# Antibody Fv variants against a halobacterial cupin domain-containing protein

The target was a cupin domain-containing protein from Halobacteria.

Target sequence: MPKVGIGVTDGPREATINRSEANPLLPEDGGMTVETVTPDELEAAESTPGVVRETVFETANNVMVRSRVAPGTTTGWHHHGDRHVYGYVIEGSGAVEYGSSGGETAETSTGEFFYISPGTVHRDINPTSEETVVLVNFVGTGPAVVNVDGPGAE

Starting Fv, numbered sequentially along each chain: VH: QVQLQQSGPRLVRPSQTLSLTCAISGDSVGRRLIVWSWIRQSPSRGLEWLGRTYYALKWYNDYAVSVKSRITVNPDTSRNQFTLQLNSVTPEDTALYYCARQSYRPGGGAFDYWGQGTLVTVSS VL: QSALTQPASVSGSPGQSITISCTGTSSDIGLAYLVSWYQQHPDKAPKVLLYDVTRRASGVSSRFSGSKSGNTASLTISGLQAEDQADYHCSSQNSGPHWVFGGGTKLTVL

Predicted starting complex, target first:
Amino acid sequence: MPKVGIGVTDGPREATINRSEANPLLPEDGGMTVETVTPDELEAAESTPGVVRETVFETANNVMVRSRVAPGTTTGWHHHGDRHVYGYVIEGSGAVEYGSSGGETAETSTGEFFYISPGTVHRDINPTSEETVVLVNFVGTGPAVVNVDGPGAE
Amino acid sequence: QVQLQQSGPRLVRPSQTLSLTCAISGDSVGRRLIVWSWIRQSPSRGLEWLGRTYYALKWYNDYAVSVKSRITVNPDTSRNQFTLQLNSVTPEDTALYYCARQSYRPGGGAFDYWGQGTLVTVSS
Amino acid sequence: QSALTQPASVSGSPGQSITISCTGTSSDIGLAYLVSWYQQHPDKAPKVLLYDVTRRASGVSSRFSGSKSGNTASLTISGLQAEDQADYHCSSQNSGPHWVFGGGTKLTVL
Repeated sequence: MPKVGIGVTDGPREATINRSEANPLLPEDGGMTVETVTPDELEAAESTPGVVRETVFETANNVMVRSRVAPGTTTGWHHHGDRHVYGYVIEGSGAVEYGSSGGETAETSTGEFFYISPGTVHRDINPTSEETVVLVNFVGTGPAVVNVDGPGAE
Repeated sequence: QVQLQQSGPRLVRPSQTLSLTCAISGDSVGRRLIVWSWIRQSPSRGLEWLGRTYYALKWYNDYAVSVKSRITVNPDTSRNQFTLQLNSVTPEDTALYYCARQSYRPGGGAFDYWGQGTLVTVSS
Repeated sequence: QSALTQPASVSGSPGQSITISCTGTSSDIGLAYLVSWYQQHPDKAPKVLLYDVTRRASGVSSRFSGSKSGNTASLTISGLQAEDQADYHCSSQNSGPHWVFGGGTKLTVL
């Protein structure tokens, strides 16, 4: 069993955020439109242990996702390649561990915003007994999640 | 450094409530990503996690299924301590009780500091 | 009965290497990142040795190392010394916020 994190489980691997049937892609021809989706229309896409991702919208350079992080979850170590990650905590409490030795911690709680720069190895935790719900935009191209064995290779 | 100091009675009669206190120095009971646990140890069951309390925008408690109906763990921010209450004890609750700190800053929830232990005997 | 299975005892001579196993389910060990190991001398509280399967706690000798394969986590003590004689416990977080311990292993240094 590989030890790598979100998208879990083999040496460095790419993972792709899957589209849900409730989240149709926006028109590819660039037609002018406004689209909405209700929370009830979102469906779980394929995910990692403890994290269910629901694709909200996907365009050429952005995937908007609502992530649900189960109680007691610690993900594996990962980064997002060339993508910039912009997040907002809809509800709950947790943290992001990062840094070259994994010794840095950024707290994330209801109503807070966070940013993760390209290539930054980190892992996500929800140490509480309640679900944490986060809105995330993966801005850029390429794989959305690249699992790694840990921060020590830095 | 962080130190955990336990206090409470060592002898409790069956059917009564076992109560223990863990005083914290060098840290705060309400510190985010730090979790305060009770663990007991007996020859027959080894180490057994009982429950925990912690602050994450509100106070949480999580309890092991085996004791869930009888246990309460409470923080006391004014005295920087947390307590264990275990109701309706029987001789099977006789054990060495520890309080411990679990850290997610960082440490993946490891129990990195432990109290000195309190041997509690449940007997008439 | 413990959720994690450890051998009741192991022994070794000074200078040897020994390994203590900790076996559980896939949810307790196989897929878990949060496996930790504790050393406990007689009449003392446990002391953390390793966390996150392989990471040593501050001040812990590099003679202690950890690994995981399948549903078994392992603690290896190299260059065994007399002061290593103690009980050793593994622990993991199963699904949800609950923690489980192994039954403990008594290490005797001959």

All structures and binding outcomes described here were predicted computationally, and none was measured.

## Round 1: VH alanine 56 to serine

VH Ala56, in CDR-H2, grazed target Ser93 and Thr128. With serine there, the modelled interface deteriorated sharply, and alanine was retained. The variant could not be placed reliably on the target, so its contacts offered no explanation.

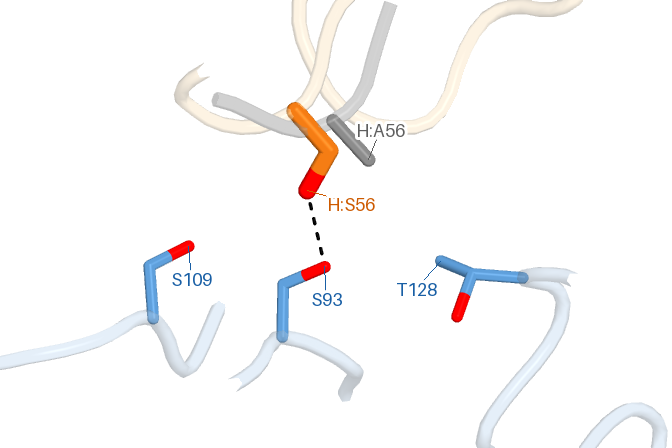
VH alanine 56 to serine near target Ser93, Ser109 and Thr128, with the old side chain gray, the new one orange and target residues blue. Each close-up shows one of several predicted models, with close polar atoms joined by dashes; the description keeps to bonds found in a majority of the models.

## Round 2: VH tyrosine 54 to leucine

VH Tyr54, in CDR-H2, lay against target Thr128 and hydrogen-bonded to the Ser129 backbone. Leucine improved the modelled interface greatly and was carried forward. It only brushed target Pro127 and Thr128, but the VH Ala56 backbone gained a hydrogen bond to target Ser93. Removing the bulky ring may have let CDR-H2 settle more closely.

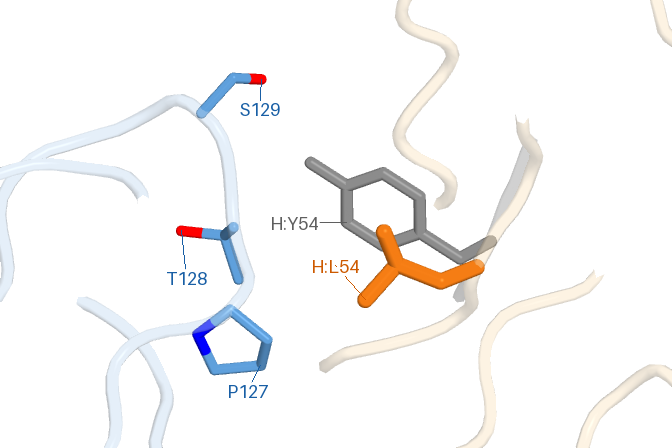
VH tyrosine 54 to leucine beside target Pro127, Thr128 and Ser129.

## Round 3: VH arginine 32 to leucine and VH leucine 57 to glutamate

VH Arg32, in CDR-H1, rested on target Glu107, formed salt bridges with it and Glu112, and hydrogen-bonded to Ser109. VH Leu57, in CDR-H2, contacted target Ser109 and Thr110. The modelled interface improved, and both edits were kept.

VH Leu32 retained only the packing against target Glu107. VH Glu57 lay against target Ser93 and Ser109, hydrogen-bonding to Ser93 and to the side chain and backbone of Thr110. Nearby, VH Leu54 settled onto target Pro127 and Thr128, while VH Ala56 lost its backbone bond. A carboxylate plausibly suited this hydroxyl-rich patch, although neither edit was tested alone.

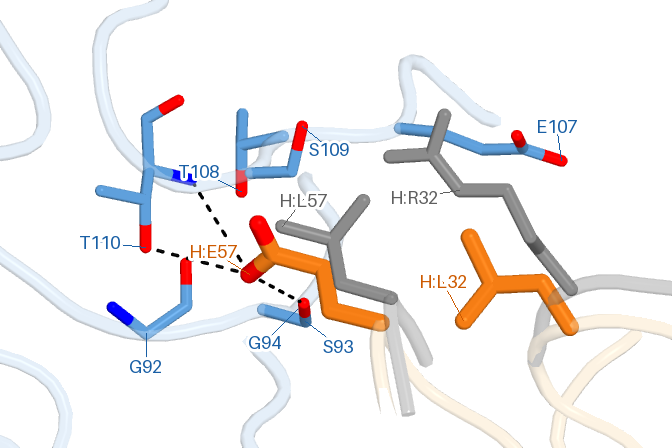
VH arginine 32 to leucine and leucine 57 to glutamate, with target Ser93, Glu107, Ser109 and Thr110.

## Round 4: VH glutamate 57 to serine

VH Glu57 engaged target Ser93, Ser109 and Thr110. Shortening it to serine caused a large deterioration in the modelled interface, so glutamate stayed. Serine kept only the hydrogen bond to target Ser93 and was probably too short to reach Thr110.

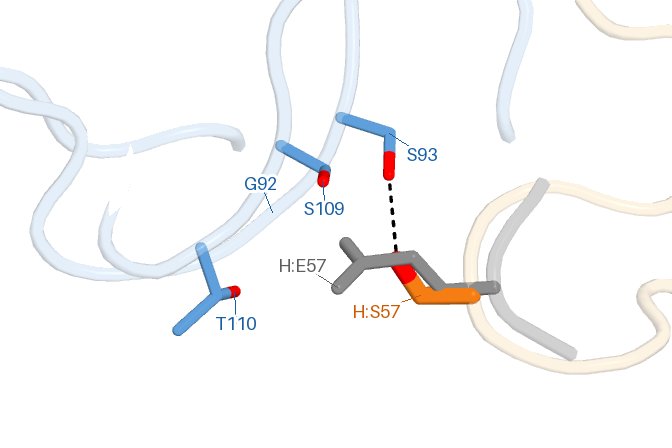
VH glutamate 57 to serine near target Ser93, Ser109 and Thr110.

## Round 5: VL aspartate 52 to tyrosine

VL Asp52, in CDR-L2, formed a salt bridge with target Arg123. The modelled interface deteriorated severely with tyrosine, and the edit was dropped. No dependable binding arrangement emerged, leaving the lost charge pair and the added bulk as possible causes.

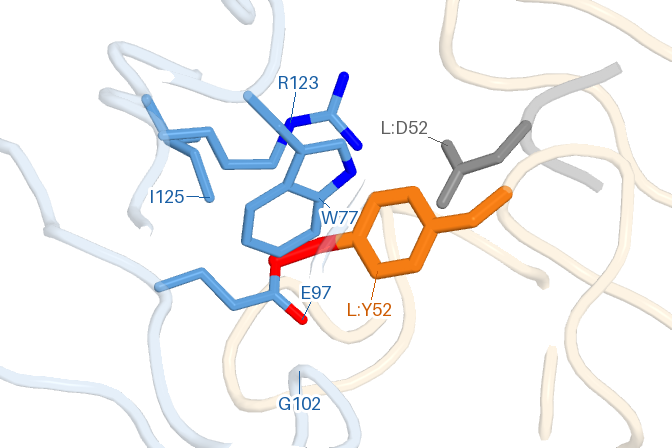
VL aspartate 52 to tyrosine near target Trp77, Glu97, Arg123 and Ile125.

## Round 6: VH leucine 32 to arginine and VH proline 106 to glycine

VH Leu32 leaned on target Glu107, while VH Pro106, in CDR-H3, made marginal contact with target Glu97. Together the edits improved the modelled interface and entered the best design so far.

The restored VH Arg32 regained its salt bridge with target Glu107 and hydrogen-bonded to the Thr108 backbone. The VH Gly106 backbone bonded to target Glu97, presumably through the amide hydrogen that proline lacks. Either change, or both, could have accounted for the gain.

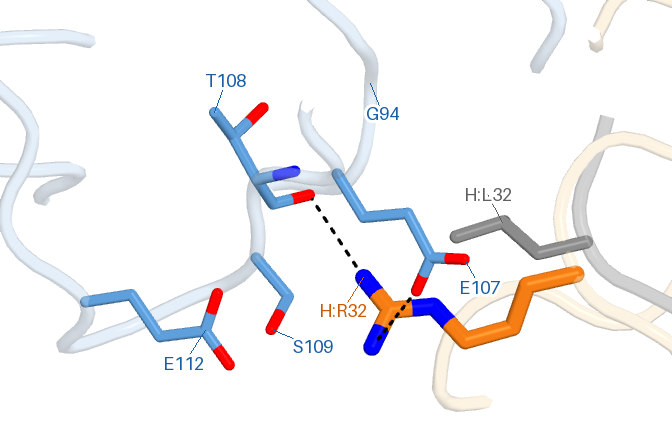
VH leucine 32 to arginine near target Glu107, Thr108, Ser109 and Glu112.

## Round 7: VL arginine 55 to serine and VL asparagine 94 to alanine

VL Arg55, in CDR-L2, hydrogen-bonded to the backbone of target Ser101, and VL Asn94, in CDR-L3, skimmed target Gly72. The modelled interface was essentially unchanged, and neither edit was kept. Neither new residue held a persistent target contact, suggesting that the original interactions were dispensable.

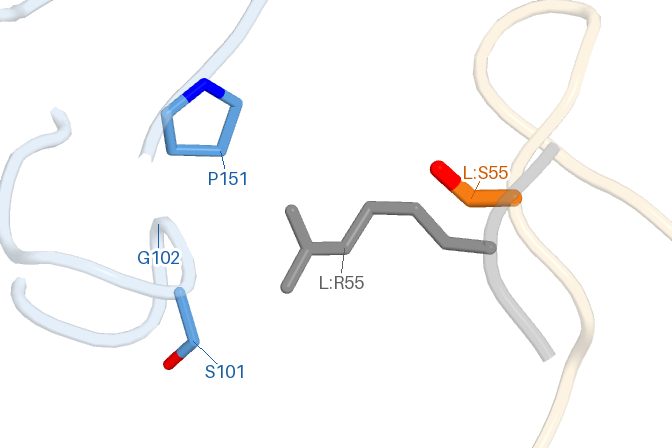
VL arginine 55 to serine near target Ser101, Gly102 and Pro151.

## Round 8: VH lysine 58 to arginine

VH Lys58, in CDR-H2, formed a salt bridge with target Glu130. Arginine left the modelled interface much as it was, and lysine remained. The salt bridge persisted, so either positive side chain appeared adequate.

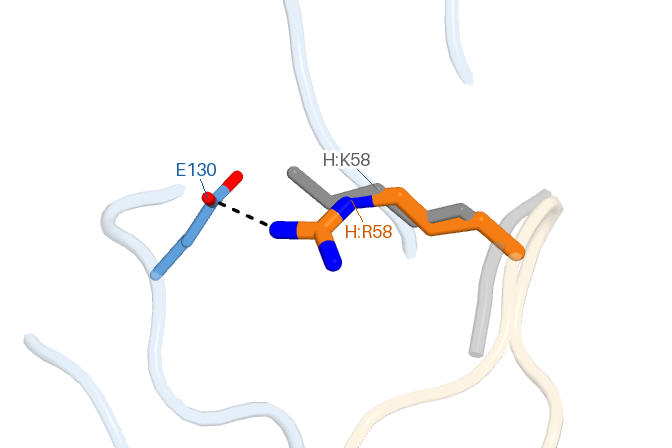
VH lysine 58 to arginine beside target Glu130.

## Round 9: VH tyrosine 104 to aspartate and VL aspartate 52 to isoleucine

VH Tyr104, in CDR-H3, lay across target Ile125 and Pro127. VL Asp52 paired with target Arg123, close to the similarly acidic target Glu97. A steep deterioration of the modelled interface followed, and both edits were discarded. The prediction gave no trustworthy placement. Losing hydrophobic packing, the salt bridge or both may have been responsible.

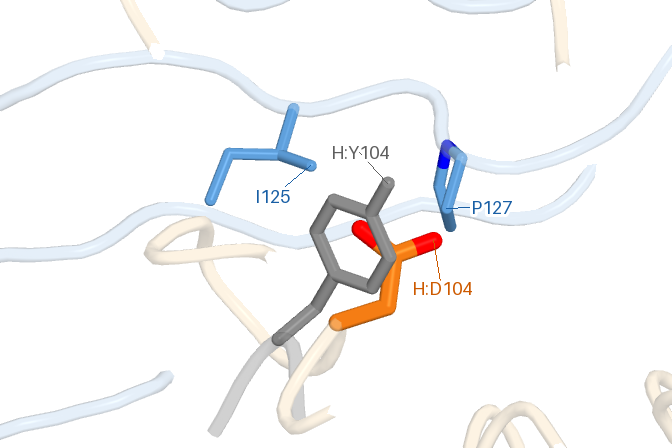
VH tyrosine 104 to aspartate, superimposed on the earlier design's pose, with target Ile125 and Pro127.

## Round 10: VH glutamate 57 to serine

This edit recurred, now alongside VH Arg32 and Gly106, with VH Glu57 still contacting target Ser93, Ser109 and Thr110. The modelled interface deteriorated, and glutamate was retained. Serine again bonded only to target Ser93, while VH Arg32 exchanged its hydrogen bond to target Thr108 for one to Ser109. The result supported a need for a longer reach here.

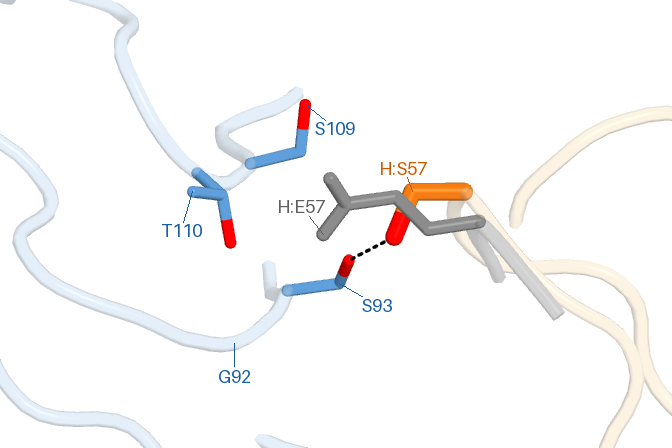
VH glutamate 57 to serine with target Gly92, Ser93, Ser109 and Thr110.

## Round 11: VL leucine 34 to valine

VL Leu34, in CDR-L1, sat against target Thr74. The modelled interface held steady with valine, which was not adopted. Valine preserved that contact, and VL Leu31 gained one with target Pro49. A smaller aliphatic side chain seemed sufficient.

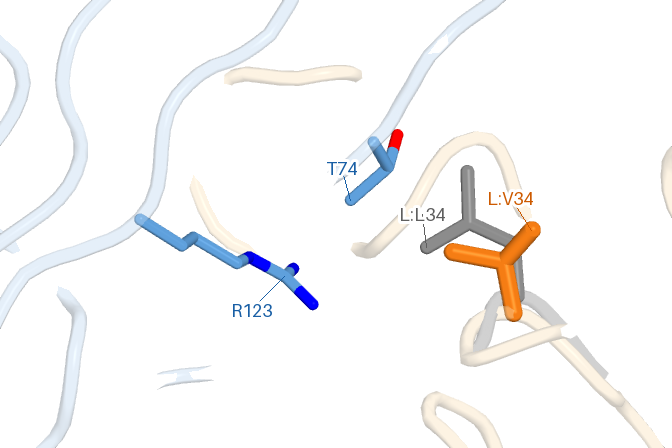
VL leucine 34 to valine near target Thr74 and Arg123.

## Round 12: VH tyrosine 60 to aspartate

VH Tyr60, in CDR-H2, covered target loop residues Thr128, Ser129 and Glu130. Aspartate made little difference to the modelled interface, and tyrosine stayed. VH Asp60 contacted target Thr128 and hydrogen-bonded to the side chain and backbone of Ser129, while VH framework residue Asp62 lost its bond to that serine. Gains and losses may have cancelled.

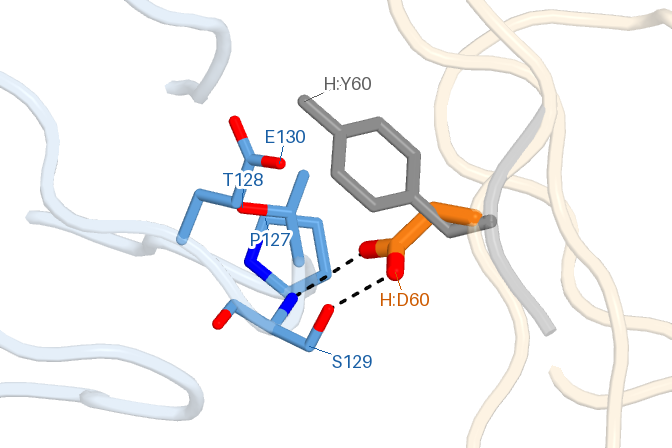
VH tyrosine 60 to aspartate beside target Thr128, Ser129 and Glu130.

## Round 13: VH leucine 33 to isoleucine and VH glycine 106 to aspartate

VH Leu33, in CDR-H1, contacted target Ala95 and Glu107, and the VH Gly106 backbone bonded to target Glu97. The modelled interface remained comparable, leaving the best design so far in place.

VH Ile33 lay against target Pro127 instead. VH Asp106 lost the backbone bond and only grazed target Glu97 and Gly103, but the VH Arg105 backbone gained a bond to target Thr105, perhaps compensating.

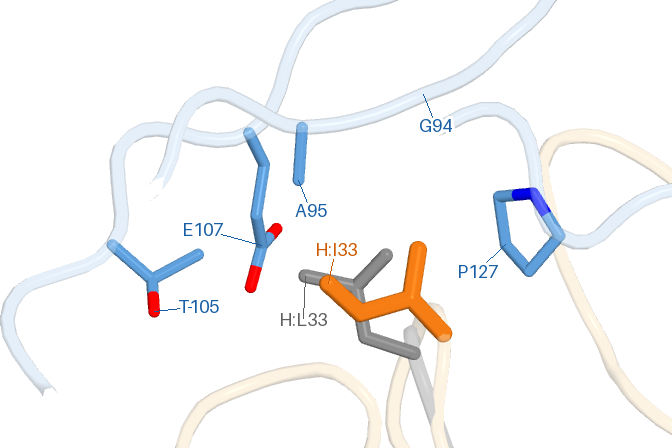
VH leucine 33 to isoleucine near target Ala95, Thr105, Glu107 and Pro127.

## Round 14: VH tyrosine 104 to arginine

VH Tyr104 rested on target Ile125 and Pro127. When arginine replaced it, the modelled interface deteriorated greatly, and the edit was rejected.

VH Arg104 still touched target Ile125 and gained a hydrogen bond to Thr74 and a salt bridge with Glu97. However, it left target Pro127 and approached the positive Arg123, while VH Gly106 lost its bond to target Glu97. Repulsion and lost ring packing probably outweighed the new polar contacts.

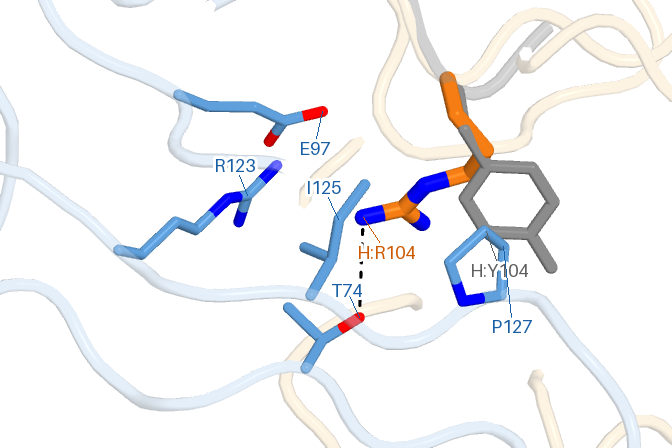
VH tyrosine 104 to arginine among target Thr74, Glu97, Arg123, Ile125 and Pro127.

## Round 15: VH alanine 56 to glutamate

VH Ala56 still made only light contact with target Ser93 and Thr128. The modelled interface improved with glutamate, which was carried forward.

VH Glu56 hydrogen-bonded to target Ser93 and packed against it, Pro127 and Thr128. VH Arg32 gained bonds to target Ser93 and the Gly94 backbone, although VH Glu57 lost its bond to that serine. Glutamate may have combined a hydrogen-bond acceptor with enough length to span the gap, which serine lacked.

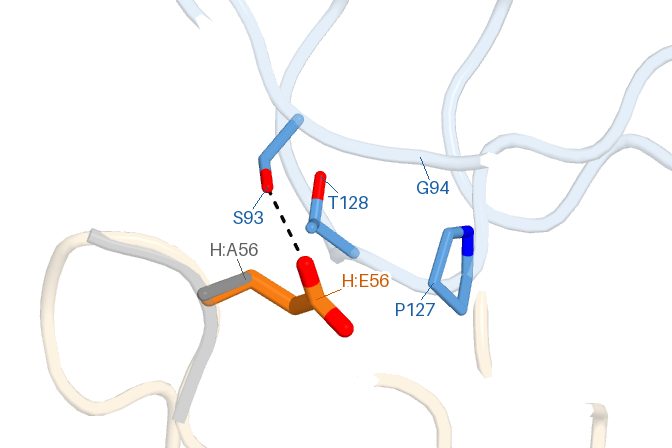
VH alanine 56 to glutamate near target Ser93, Gly94, Pro127 and Thr128.

## Round 16: VH glutamate 56 to isoleucine and VH glycine 106 to lysine

VH Glu56 spanned target Ser93, Pro127 and Thr128, and VH Gly106 bonded through its backbone to target Glu97. With both replaced, the modelled interface deteriorated, and neither edit was kept.

VH Ile56 contacted target Ser93 and Gly94 without hydrogen bonding, and VH Lys106 touched target Gly103 and bonded to the Ser101 backbone. VH Arg32 lost its bonds to target Ser93, Gly94 and Thr108. Disruption of this polar network was a plausible cause, but the edits' effects could not be separated.

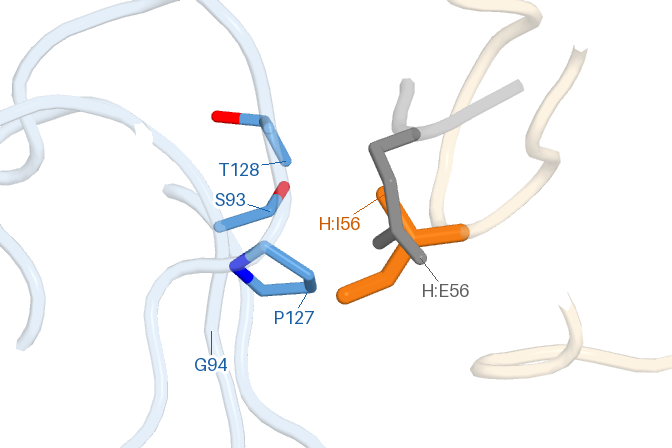
VH glutamate 56 to isoleucine near target Ser93, Gly94, Pro127 and Thr128.

## Round 17: VH arginine 32 to phenylalanine and VL leucine 34 to isoleucine

VH Arg32 paired with target Glu107 and hydrogen-bonded to Ser93 and the Gly94 and Thr108 backbones. VL Leu34 touched target Thr74. The modelled interface deteriorated, and the pair was set aside.

VH Phe32 kept only packing against target Glu107, whereas VL Ile34 preserved the contact with target Thr74. Because VL position 34 had tolerated valine, losing arginine's polar contacts was the likelier cause, though it was not isolated.

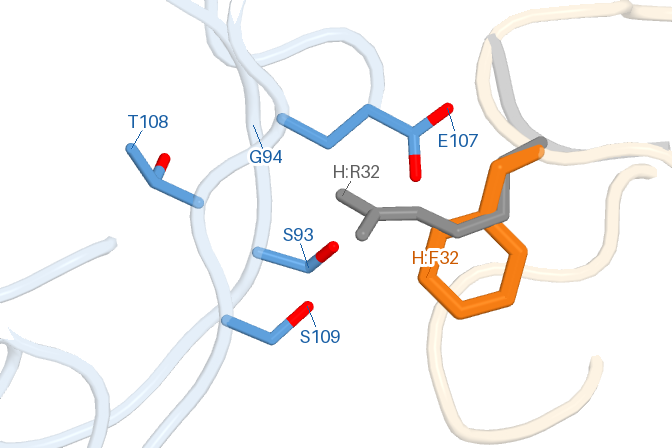
VH arginine 32 to phenylalanine near target Ser93, Gly94, Glu107 and Thr108.

## Final design and the target's preferences

The best design overall came from round 15, with a confidently modelled interface greatly improved over the start. Its net edits, all in VH, were tyrosine 54 to leucine, alanine 56 to glutamate, leucine 57 to glutamate and proline 106 to glycine.

Final Fv: VH: QVQLQQSGPRLVRPSQTLSLTCAISGDSVGRRLIVWSWIRQSPSRGLEWLGRTLYEEKWYNDYAVSVKSRITVNPDTSRNQFTLQLNSVTPEDTALYYCARQSYRGGGGAFDYWGQGTLVTVSS VL: QSALTQPASVSGSPGQSITISCTGTSSDIGLAYLVSWYQQHPDKAPKVLLYDVTRRASGVSSRFSGSKSGNTASLTISGLQAEDQADYHCSSQNSGPHWVFGGGTKLTVL

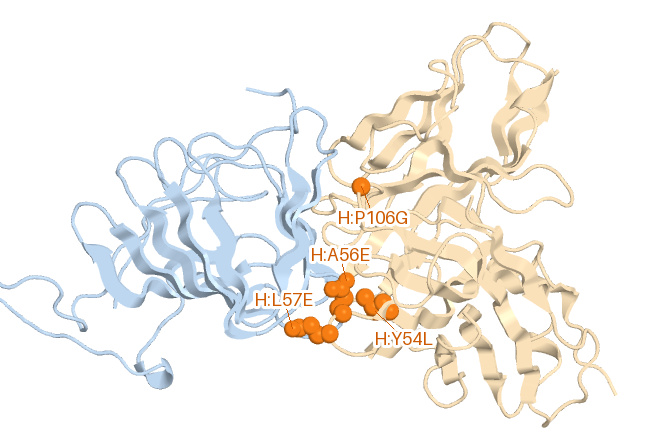
The whole final complex, with the target pale blue, the binder pale orange and side chains that differ from the start shown as orange spheres.

The predictions favored a CDR-H2 with leucine at VH 54 against target Pro127 and long hydrogen-bond acceptors, here glutamates, at VH 56 and 57 facing target Ser93 and Thr110. They also favored tyrosine at VH 104 over target Ile125 and Pro127, and aspartate at VL 52 opposite target Arg123. Support for arginine at VH 32 near target Glu107, and for glycine at VH 106 near target Glu97, came only from paired edits.

VH 58 accepted either positive residue, VH 60 tyrosine or aspartate, and VL 34 leucine or valine, while VL 55 and 94 together tolerated smaller side chains. The predictions disfavored serine at VH 56 or 57, tyrosine at VH 54 or VL 52, and arginine at VH 104. Less certainly, they also weighed against aspartate at VH 104 and against nonpolar replacements that dismantled the hydrogen bonds around target Ser93.